Researcher: The target is a lipocalin family protein from Hymenobacter: MKQLEGTWLNSHEENAGDTLVYRPNTYRFPPARGRTGFAFKEYGRFEQFDIAPTDGLAGRPGTWVIEGNSLNKVRIHLNEGPEPDYDLEVISLKNKILKLRKLPVEKSR

The starting binder is a nanobody: QLQLVESGGGLVQAGGSMRLSCAASRNIDDVFMGWHRQAPGKQRELVAVIMLLGTGYADSVKGRFTISRDNTKNTVYLQMNSLKVEDTAVYYCAIQPFGEDDIYWGQGTQVTVSS

Predicted complex (target, then binder):
């Protein structure tokens, strides 16, 4: 949807407990660079941005789907790499500030 | 406190269309919202959701159902097209305010699809 189009970068200065704060890449962050982030794309596509050794972001493609019957959780699967799937619990999106929690996928049922 | 009033259900022939509405007693700018359904003898299941990432749909309704919202009317809608007999269920509006774990449910509206 339009509200989450584009790239969201972690504003680690504003994180609180388990709540991670993200702002659009157009936000005027402090001079530090190499922030982690996400891009949510159409058709369930997802890109995770990890901090690269050089200046810039290293994008890793994946997918997102609605987690079960949830109204506010999505499951992330990265196409490549050893990382297990994880859930993002969306707490709020208000005034272009995205608050979420990263959760491990529940163990076997 | 929060009240959800559903309308638009009823009897429809297979292949037909129906639109459900859910009016909330509060502003809906700061909520997650969706529709669930429960067929006789089955568990309540997600049908459609409006999340910050966009809309999501159960596989069984994808391409046939469309969820939408009108914030000026505090109302969420479910447009159901190409209805099938297996879509027969009680449909529930659901809202989860930001930062809350609890989901608020409407009373449910019966949708019956006849062959």
């Amino acid at each position: 949807m339009k509200q989450l189009e584009g790239t969201w970068l972690n504003s680690h200065e504003e994180n609180a407990g388990d709540t991670l704060v993200y702002r659009p890449n157009t936000y005027r962050f402090p001079p530090a660079r190499g922030r982690t982030g996400f891009a949510f794309k159409e058709y369930g596509r997802f890109e995770q941005f990890d901090i690269a050794p050089t200046d810039g972001l290293a994008g890793r493609p994946g997918t997102w789907v609605i987690e079960g019957n949830s109204l506010n959780k999505v499951r992330i699967h990265l196409n490549e790499g050893p990382e297990p799937d994880y859930d993002l619990e969306v707490i709020s999106l208000k005034n272009k500030i995205l608050k979420l929690r990263k959760l491990p996928v529940e163990k076997s049922r | 406190q929060l009240q959800l009033v559903e309308s638009g259900g009823g009897l429809v022939q297979a292949g037909g269309s129906m639109r459900l509405s859910c009016a909330a007693s509060r502003n809906i700018d700061d909520v997650f919202m969706g529709w669930h359904r429960q067929a006789p003898g089955k568990q309540r299941e997600l049908v459609a959701v409006i999340m910050l990432l966009g809309t999501g749909y159960a596989d069984s309704v994808k391409g046939r159902f469309t969820i939408s919202r009108d914030n000026t009317k505090n109302t969420v809608y479910l447009q159901m097209n190409s209805l099938k007999v297996e879509d027969t269920a009680v449909y529930y509006c659901a809202i989860q305010p930001f930062g809350e774990d609890d989901i608020y449910w409407g009373q449910g509206t019966q949708v019956t699809v006849s062959s």

Where do they meet?

Modeller: The site covers target strands carrying W64, I66, V74 and V90 through K94, the loop around N69 and L71, and the N-terminus. It is largely hydrophobic, with several lysines. Numbering runs sequentially along each chain, without an antibody scheme. All structures and outcomes here are computed, with no assay behind them.

Researcher: What does I95P do in the binder's CDR3?

Modeller: It scores far below the start. Binder I95 only grazes target L71, yet proline leaves the complex without a reliable pose. Proline restricts the backbone and lacks an amide hydrogen, so it may distort the base of CDR3.

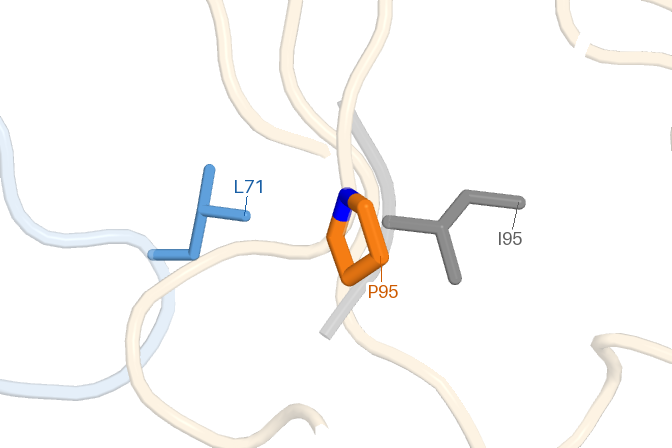
I95P near target L71, laid onto the earlier pose, with the old side chain gray, the new one orange and the target blue. Here and below, any dashes link polar atoms that lie close in one sampled model; a bond that most other predictions lack is treated as absent in the text.

Researcher: And L52F, in CDR2?

Modeller: This candidate scores above the start and becomes the running best. Leucine touches target L4, V90 and L93; phenylalanine keeps the latter two and trades L4 for F40 and L98. The ring probably fills this hydrophobic patch better, although binder L53 loses target V74.

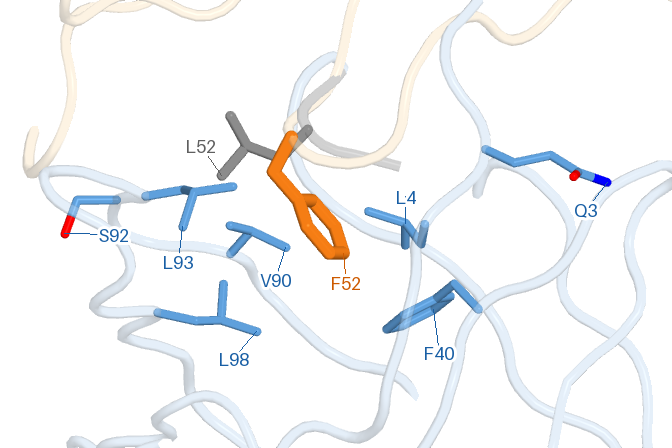
L52F among target L4, F40, V90, L93 and L98.

Researcher: What about reversing a CDR3 charge with D101K?

Modeller: It is predicted to be neutral, so D101 stays. The aspartate lies near the like charge of target E89, while lysine finds no lasting partner. That repulsion apparently costs little.

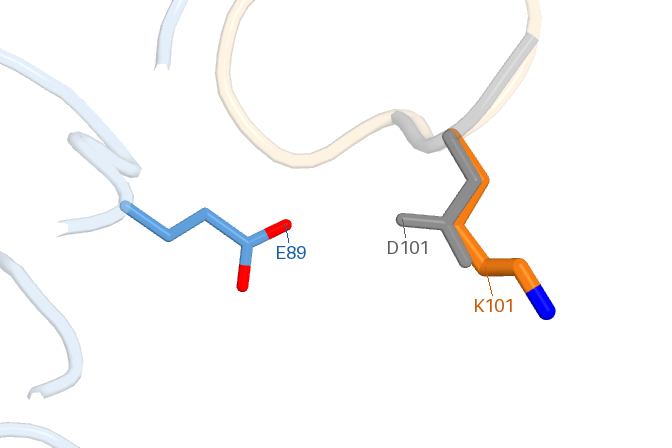
D101K beside target E89.

Researcher: How does M51T fare in CDR2?

Modeller: It scores far below the running best. Methionine lies against target I66, L71, N72 and V74, and with threonine the binder cannot be placed with confidence. A short, polar, branched side chain probably cannot span that surface.

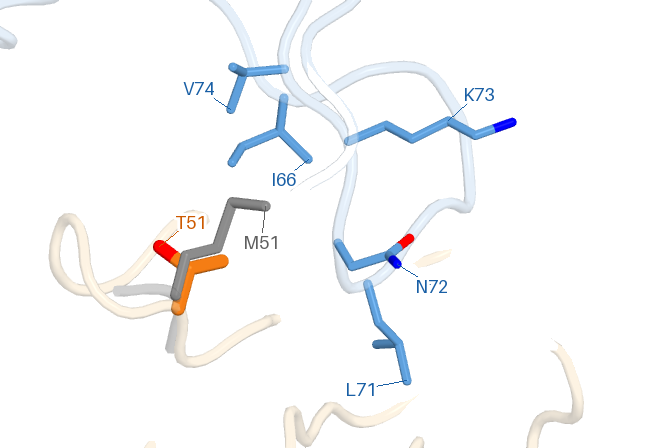
M51T with target I66, L71, N72, K73 and V74.

Researcher: And G34S, in CDR1?

Modeller: The prediction is strongly deleterious. Glycine just brushes target L71, and serine yields no dependable pose. There may be no room for a side chain here, or the backbone may need glycine's flexibility.

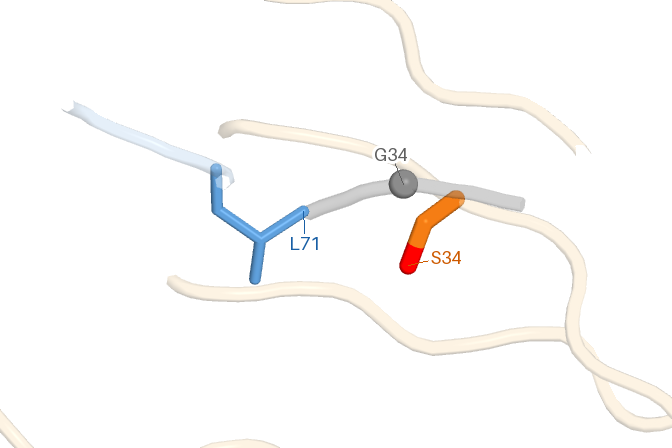
G34S near target L71.

Researcher: What happens with I103V in CDR3?

Modeller: It scores about level with the running best and is not kept. Isoleucine rests against target L71, which the shorter valine scarcely reaches, so this contact seems to contribute little.

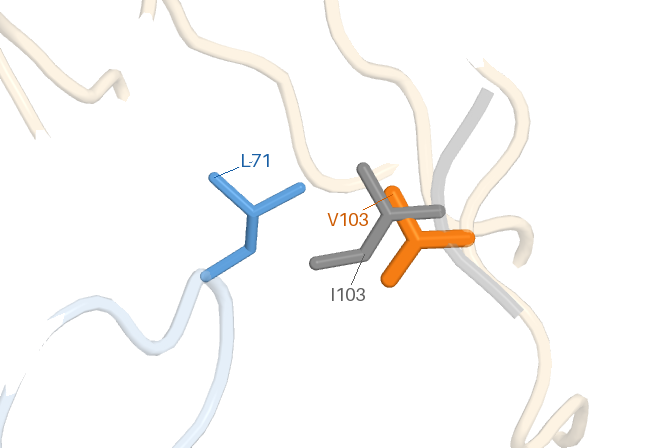
I103V beside target L71.

Researcher: What does F32I do in CDR1?

Modeller: This candidate scores far below the running best. Phenylalanine bridges target L71 and N72 in the loop and V90 and I91 in the strand, whereas isoleucine gives no convincing complex. Its branched shape may fit poorly where a flat ring sits.

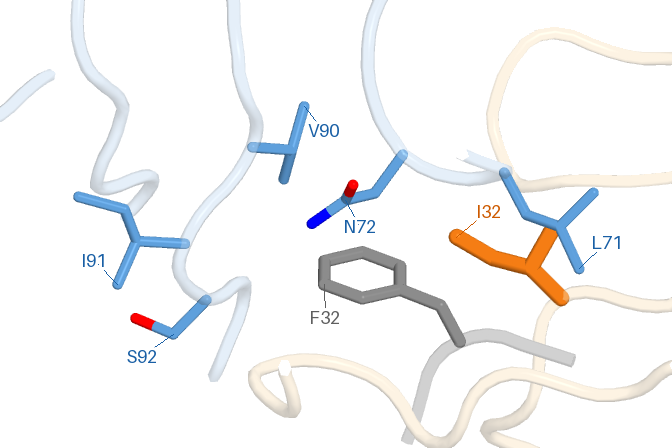
F32I among target L71, N72, V90 and I91.

Researcher: And F32G, at the same position?

Modeller: It is predicted to be deleterious, though less so than isoleucine. Glycine retains only a glancing touch on target L71. Binder R44 and L46 lose backbone hydrogen bonds to target N69, while binder F52 and L53 gain target L4 and V74, respectively. Perhaps the interface adjusts to a gap more easily than to a misshapen side chain.

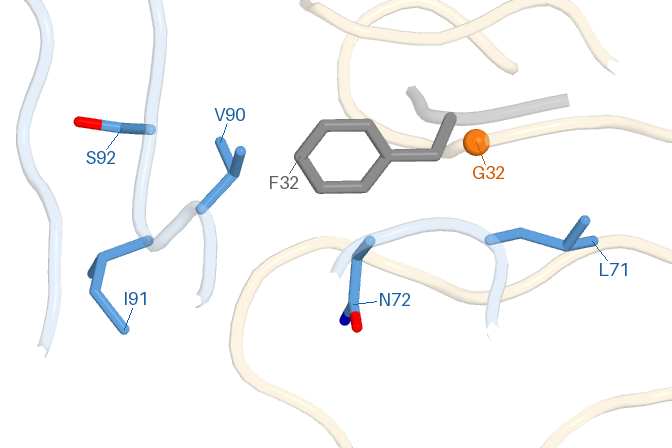
F32G with target L71, N72, V90 and I91.

Researcher: How about G54Q in CDR2?

Modeller: It is predicted to be beneficial and joins F52 in the running best. Glycine has no steady partner, while glutamine lies against target W64. Elsewhere, binder D30 gains a salt bridge to target K2 and binder M51 reaches target V90. Binder L46 trades target I66 for G68, and binder H36 and R44 lose hydrogen bonds to target N69. The benefit may reflect both the new packing and this resettling.

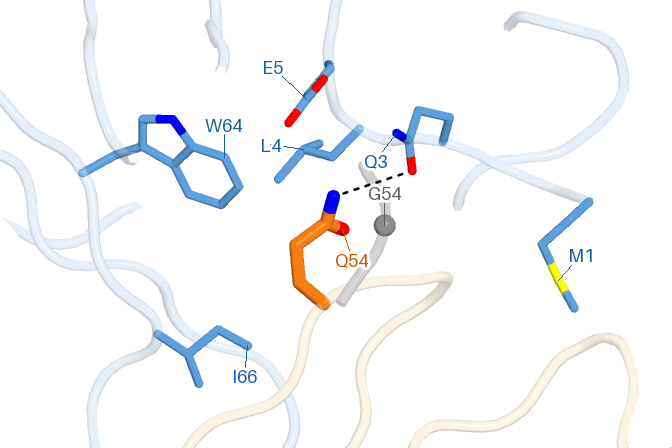
G54Q with target M1, Q3, E5 and W64.

Researcher: What does G99E do in CDR3?

Modeller: It scores above the running best and is carried forward. The backbone hydrogen bond to target I91 survives, and glutamate adds packing against target I91 and S92, a hydrogen bond to S92 and a salt bridge to target K99. An acidic side chain seems well matched to the hydroxyl and positive charge by this strand.

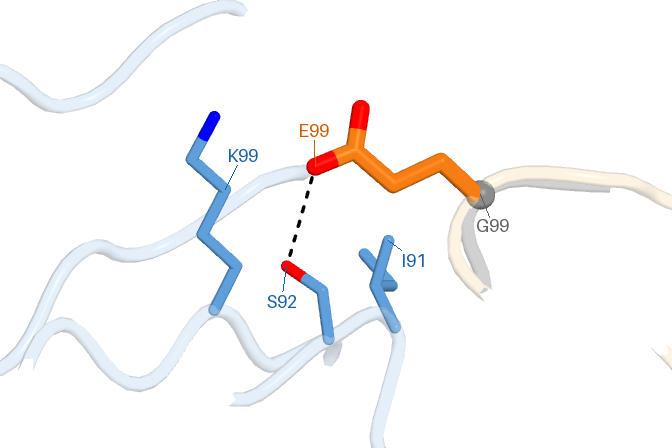
G99E beside target I91, S92 and K99.

Researcher: And its neighbour, F98D?

Modeller: That mutation is predicted to be strongly deleterious. The ring contacts target K2, S92, L93 and K94, and aspartate leaves no trustworthy pose. Despite the nearby lysines, a small acid apparently cannot replace broad packing; lysines offer long hydrocarbon stems as well as charge.

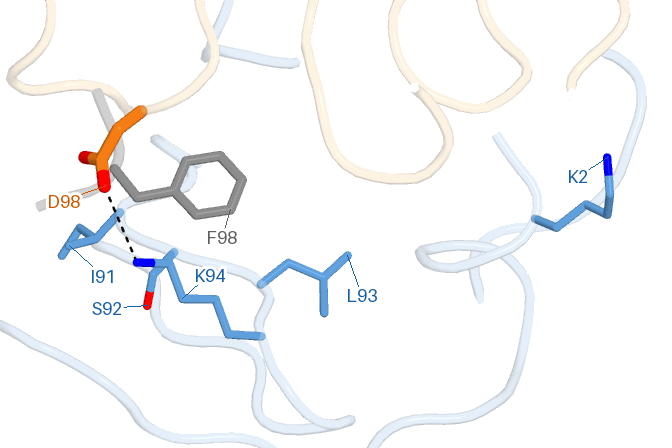
F98D among target K2, S92, L93 and K94.

Researcher: Back in CDR1, what about G34W?

Modeller: It scores far below the running best. Glycine's faint contact with target L71 gives way to a complex with no settled arrangement. Since small serine and bulky tryptophan both fare badly, the position seems to need glycine itself.

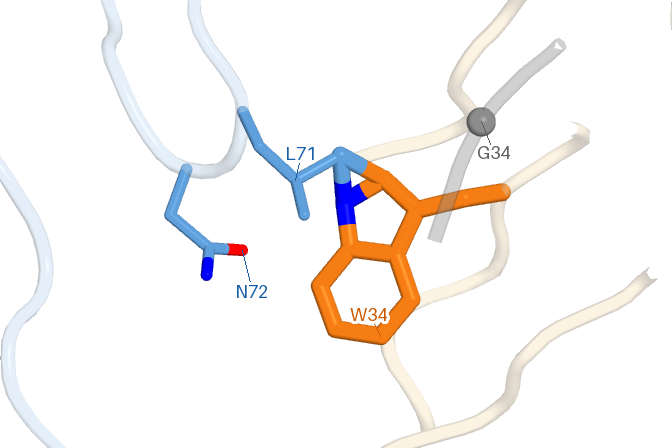
G34W near target L71 and N72.

Researcher: How does F52Y compare?

Modeller: This candidate also scores far below the running best. Phenylalanine now touches target K2, L4, V90 and L93, while tyrosine keeps only K2 and L93. Binder F98 loses target K2 and K94, though binder Q96 gains target L71. The added hydroxyl is probably costly to bury in this hydrophobic patch and displaces the ring.

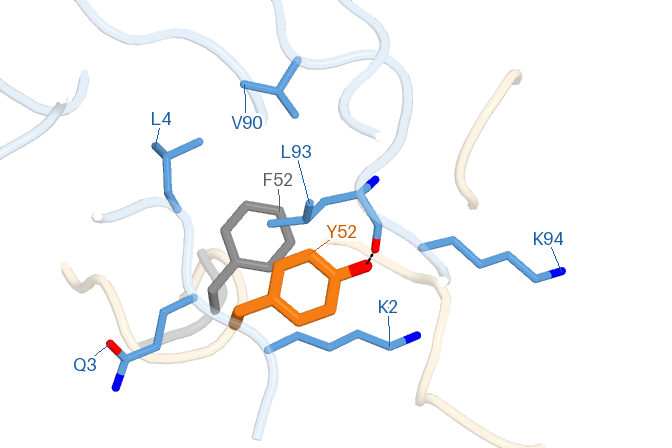
F52Y among target K2, L4, V90 and L93.

Researcher: And F52P?

Modeller: It scores below the running best, by less than tyrosine. Proline holds target V90 and L93 but misses K2 and L4. Binder D30 loses its salt bridge to target K2, while framework hydrogen bonds to target N69 return. Underfilling this patch may cost less than putting a polar group in it.

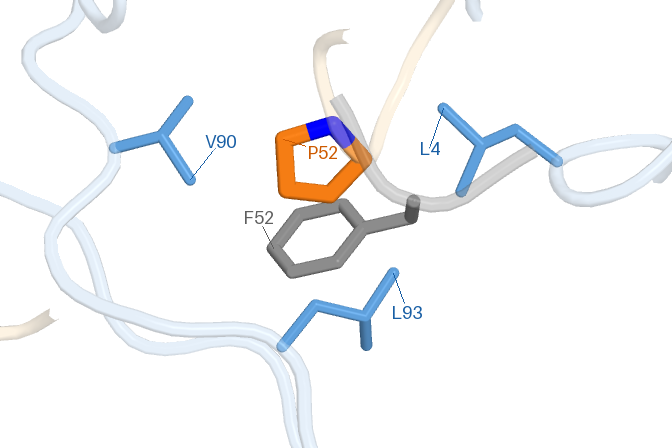
F52P with target L4, V90 and L93, the old binder laid onto the new pose.

Researcher: What about proline in CDR3, with F98P?

Modeller: The prediction is deleterious. Proline keeps target S92 but gives up K2, L93 and K94, and binder D30 loses its salt bridge to target K2 and its packing against K94. This is milder than aspartate, but again suggests that the ring's breadth matters.

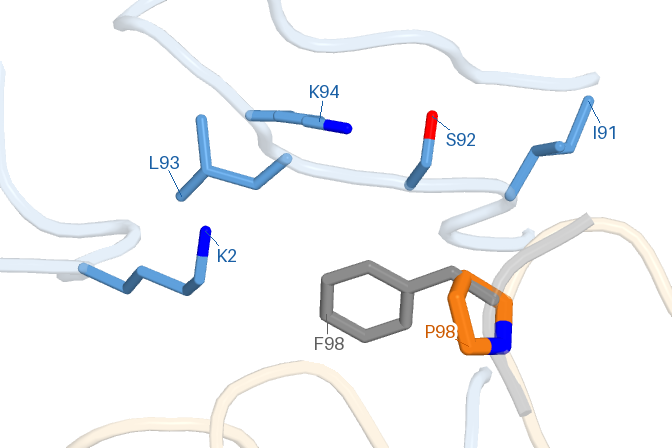
F98P with target K2, S92, L93 and K94.

Researcher: How does I95A fare?

Modeller: It is predicted to be neutral, and I95 stays. Alanine, like isoleucine, only skims target L71, although binder F32 loses packing against target I91, and binder E99 against target S92. Side-chain size seems unimportant here, which supports a backbone explanation for proline's effect.

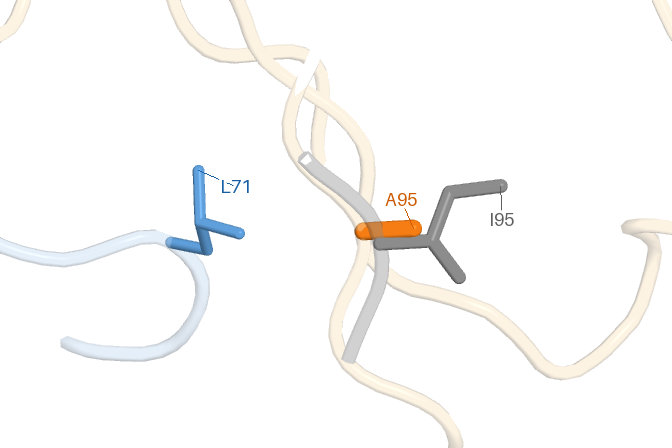
I95A near target L71.

Researcher: And E99Y?

Modeller: It scores far below the running best. Tyrosine preserves the hydrogen bonds and packing with target I91 and S92, but only rests against target K99, with no salt bridge. Binder L53 also loses target M1, and binder F98 loses target K2. The missing charge probably matters, though the contacts may not explain the whole drop.

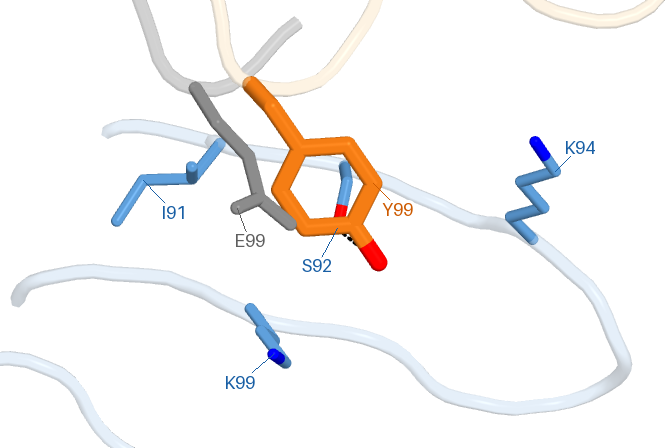
E99Y beside target I91, S92, K94 and K99.

Researcher: What does F32L do?

Modeller: It is predicted to be strongly deleterious. Where phenylalanine spans target L71, N72, V90 and I91, leucine produces no reliable pose. Both branched replacements fare worse than glycine, suggesting that shape counts for more here than hydrophobicity alone.

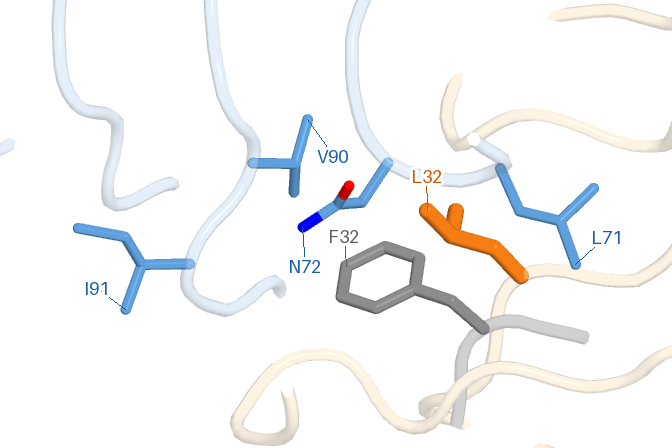
F32L among target L71, N72, V90 and I91.

Researcher: Which candidate is best overall?

Modeller: The one carrying L52F, G54Q and G99E, which scores far above the start and has a confidently predicted interface: QLQLVESGGGLVQAGGSMRLSCAASRNIDDVFMGWHRQAPGKQRELVAVIMFLQTGYADSVKGRFTISRDNTKNTVYLQMNSLKVEDTAVYYCAIQPFEEDDIYWGQGTQVTVSS

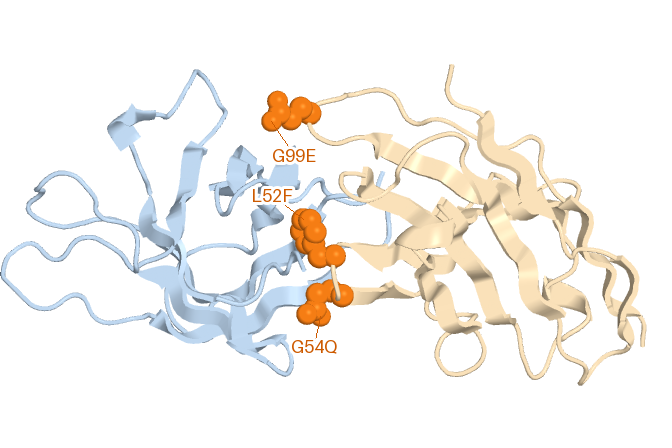
The final complex, with the target pale blue, the binder pale orange and the side chains from L52F, G54Q and G99E as orange spheres.

Researcher: So what does this target want from a binder?

Modeller: The predictions favor phenylalanine at binder positions 32, 52 and 98: the first between target L71 and I91, the second against target L4, V90 and L93, and the third along target K2 and S92 through K94. They also favor a long, flexible methionine at binder 51 and glycine at 34.

Around that core, they favor polar side chains with matching partners. Binder Q54 lies against target W64 and, in the final complex, hydrogen bonds to target E5. Binder E99 pairs its backbone with target I91 and its charge with target K99, while binder D30 meets target K2 and K94.

Binder positions 95, 101 and 103 tolerate alanine, lysine and valine, respectively, without gain. The changes to avoid in the binder are proline at 52, 95 or 98, tyrosine at 52 or 99, threonine at 51, aspartate at 98, a side chain at 34, and loss of the ring at 32, especially to a branched aliphatic residue.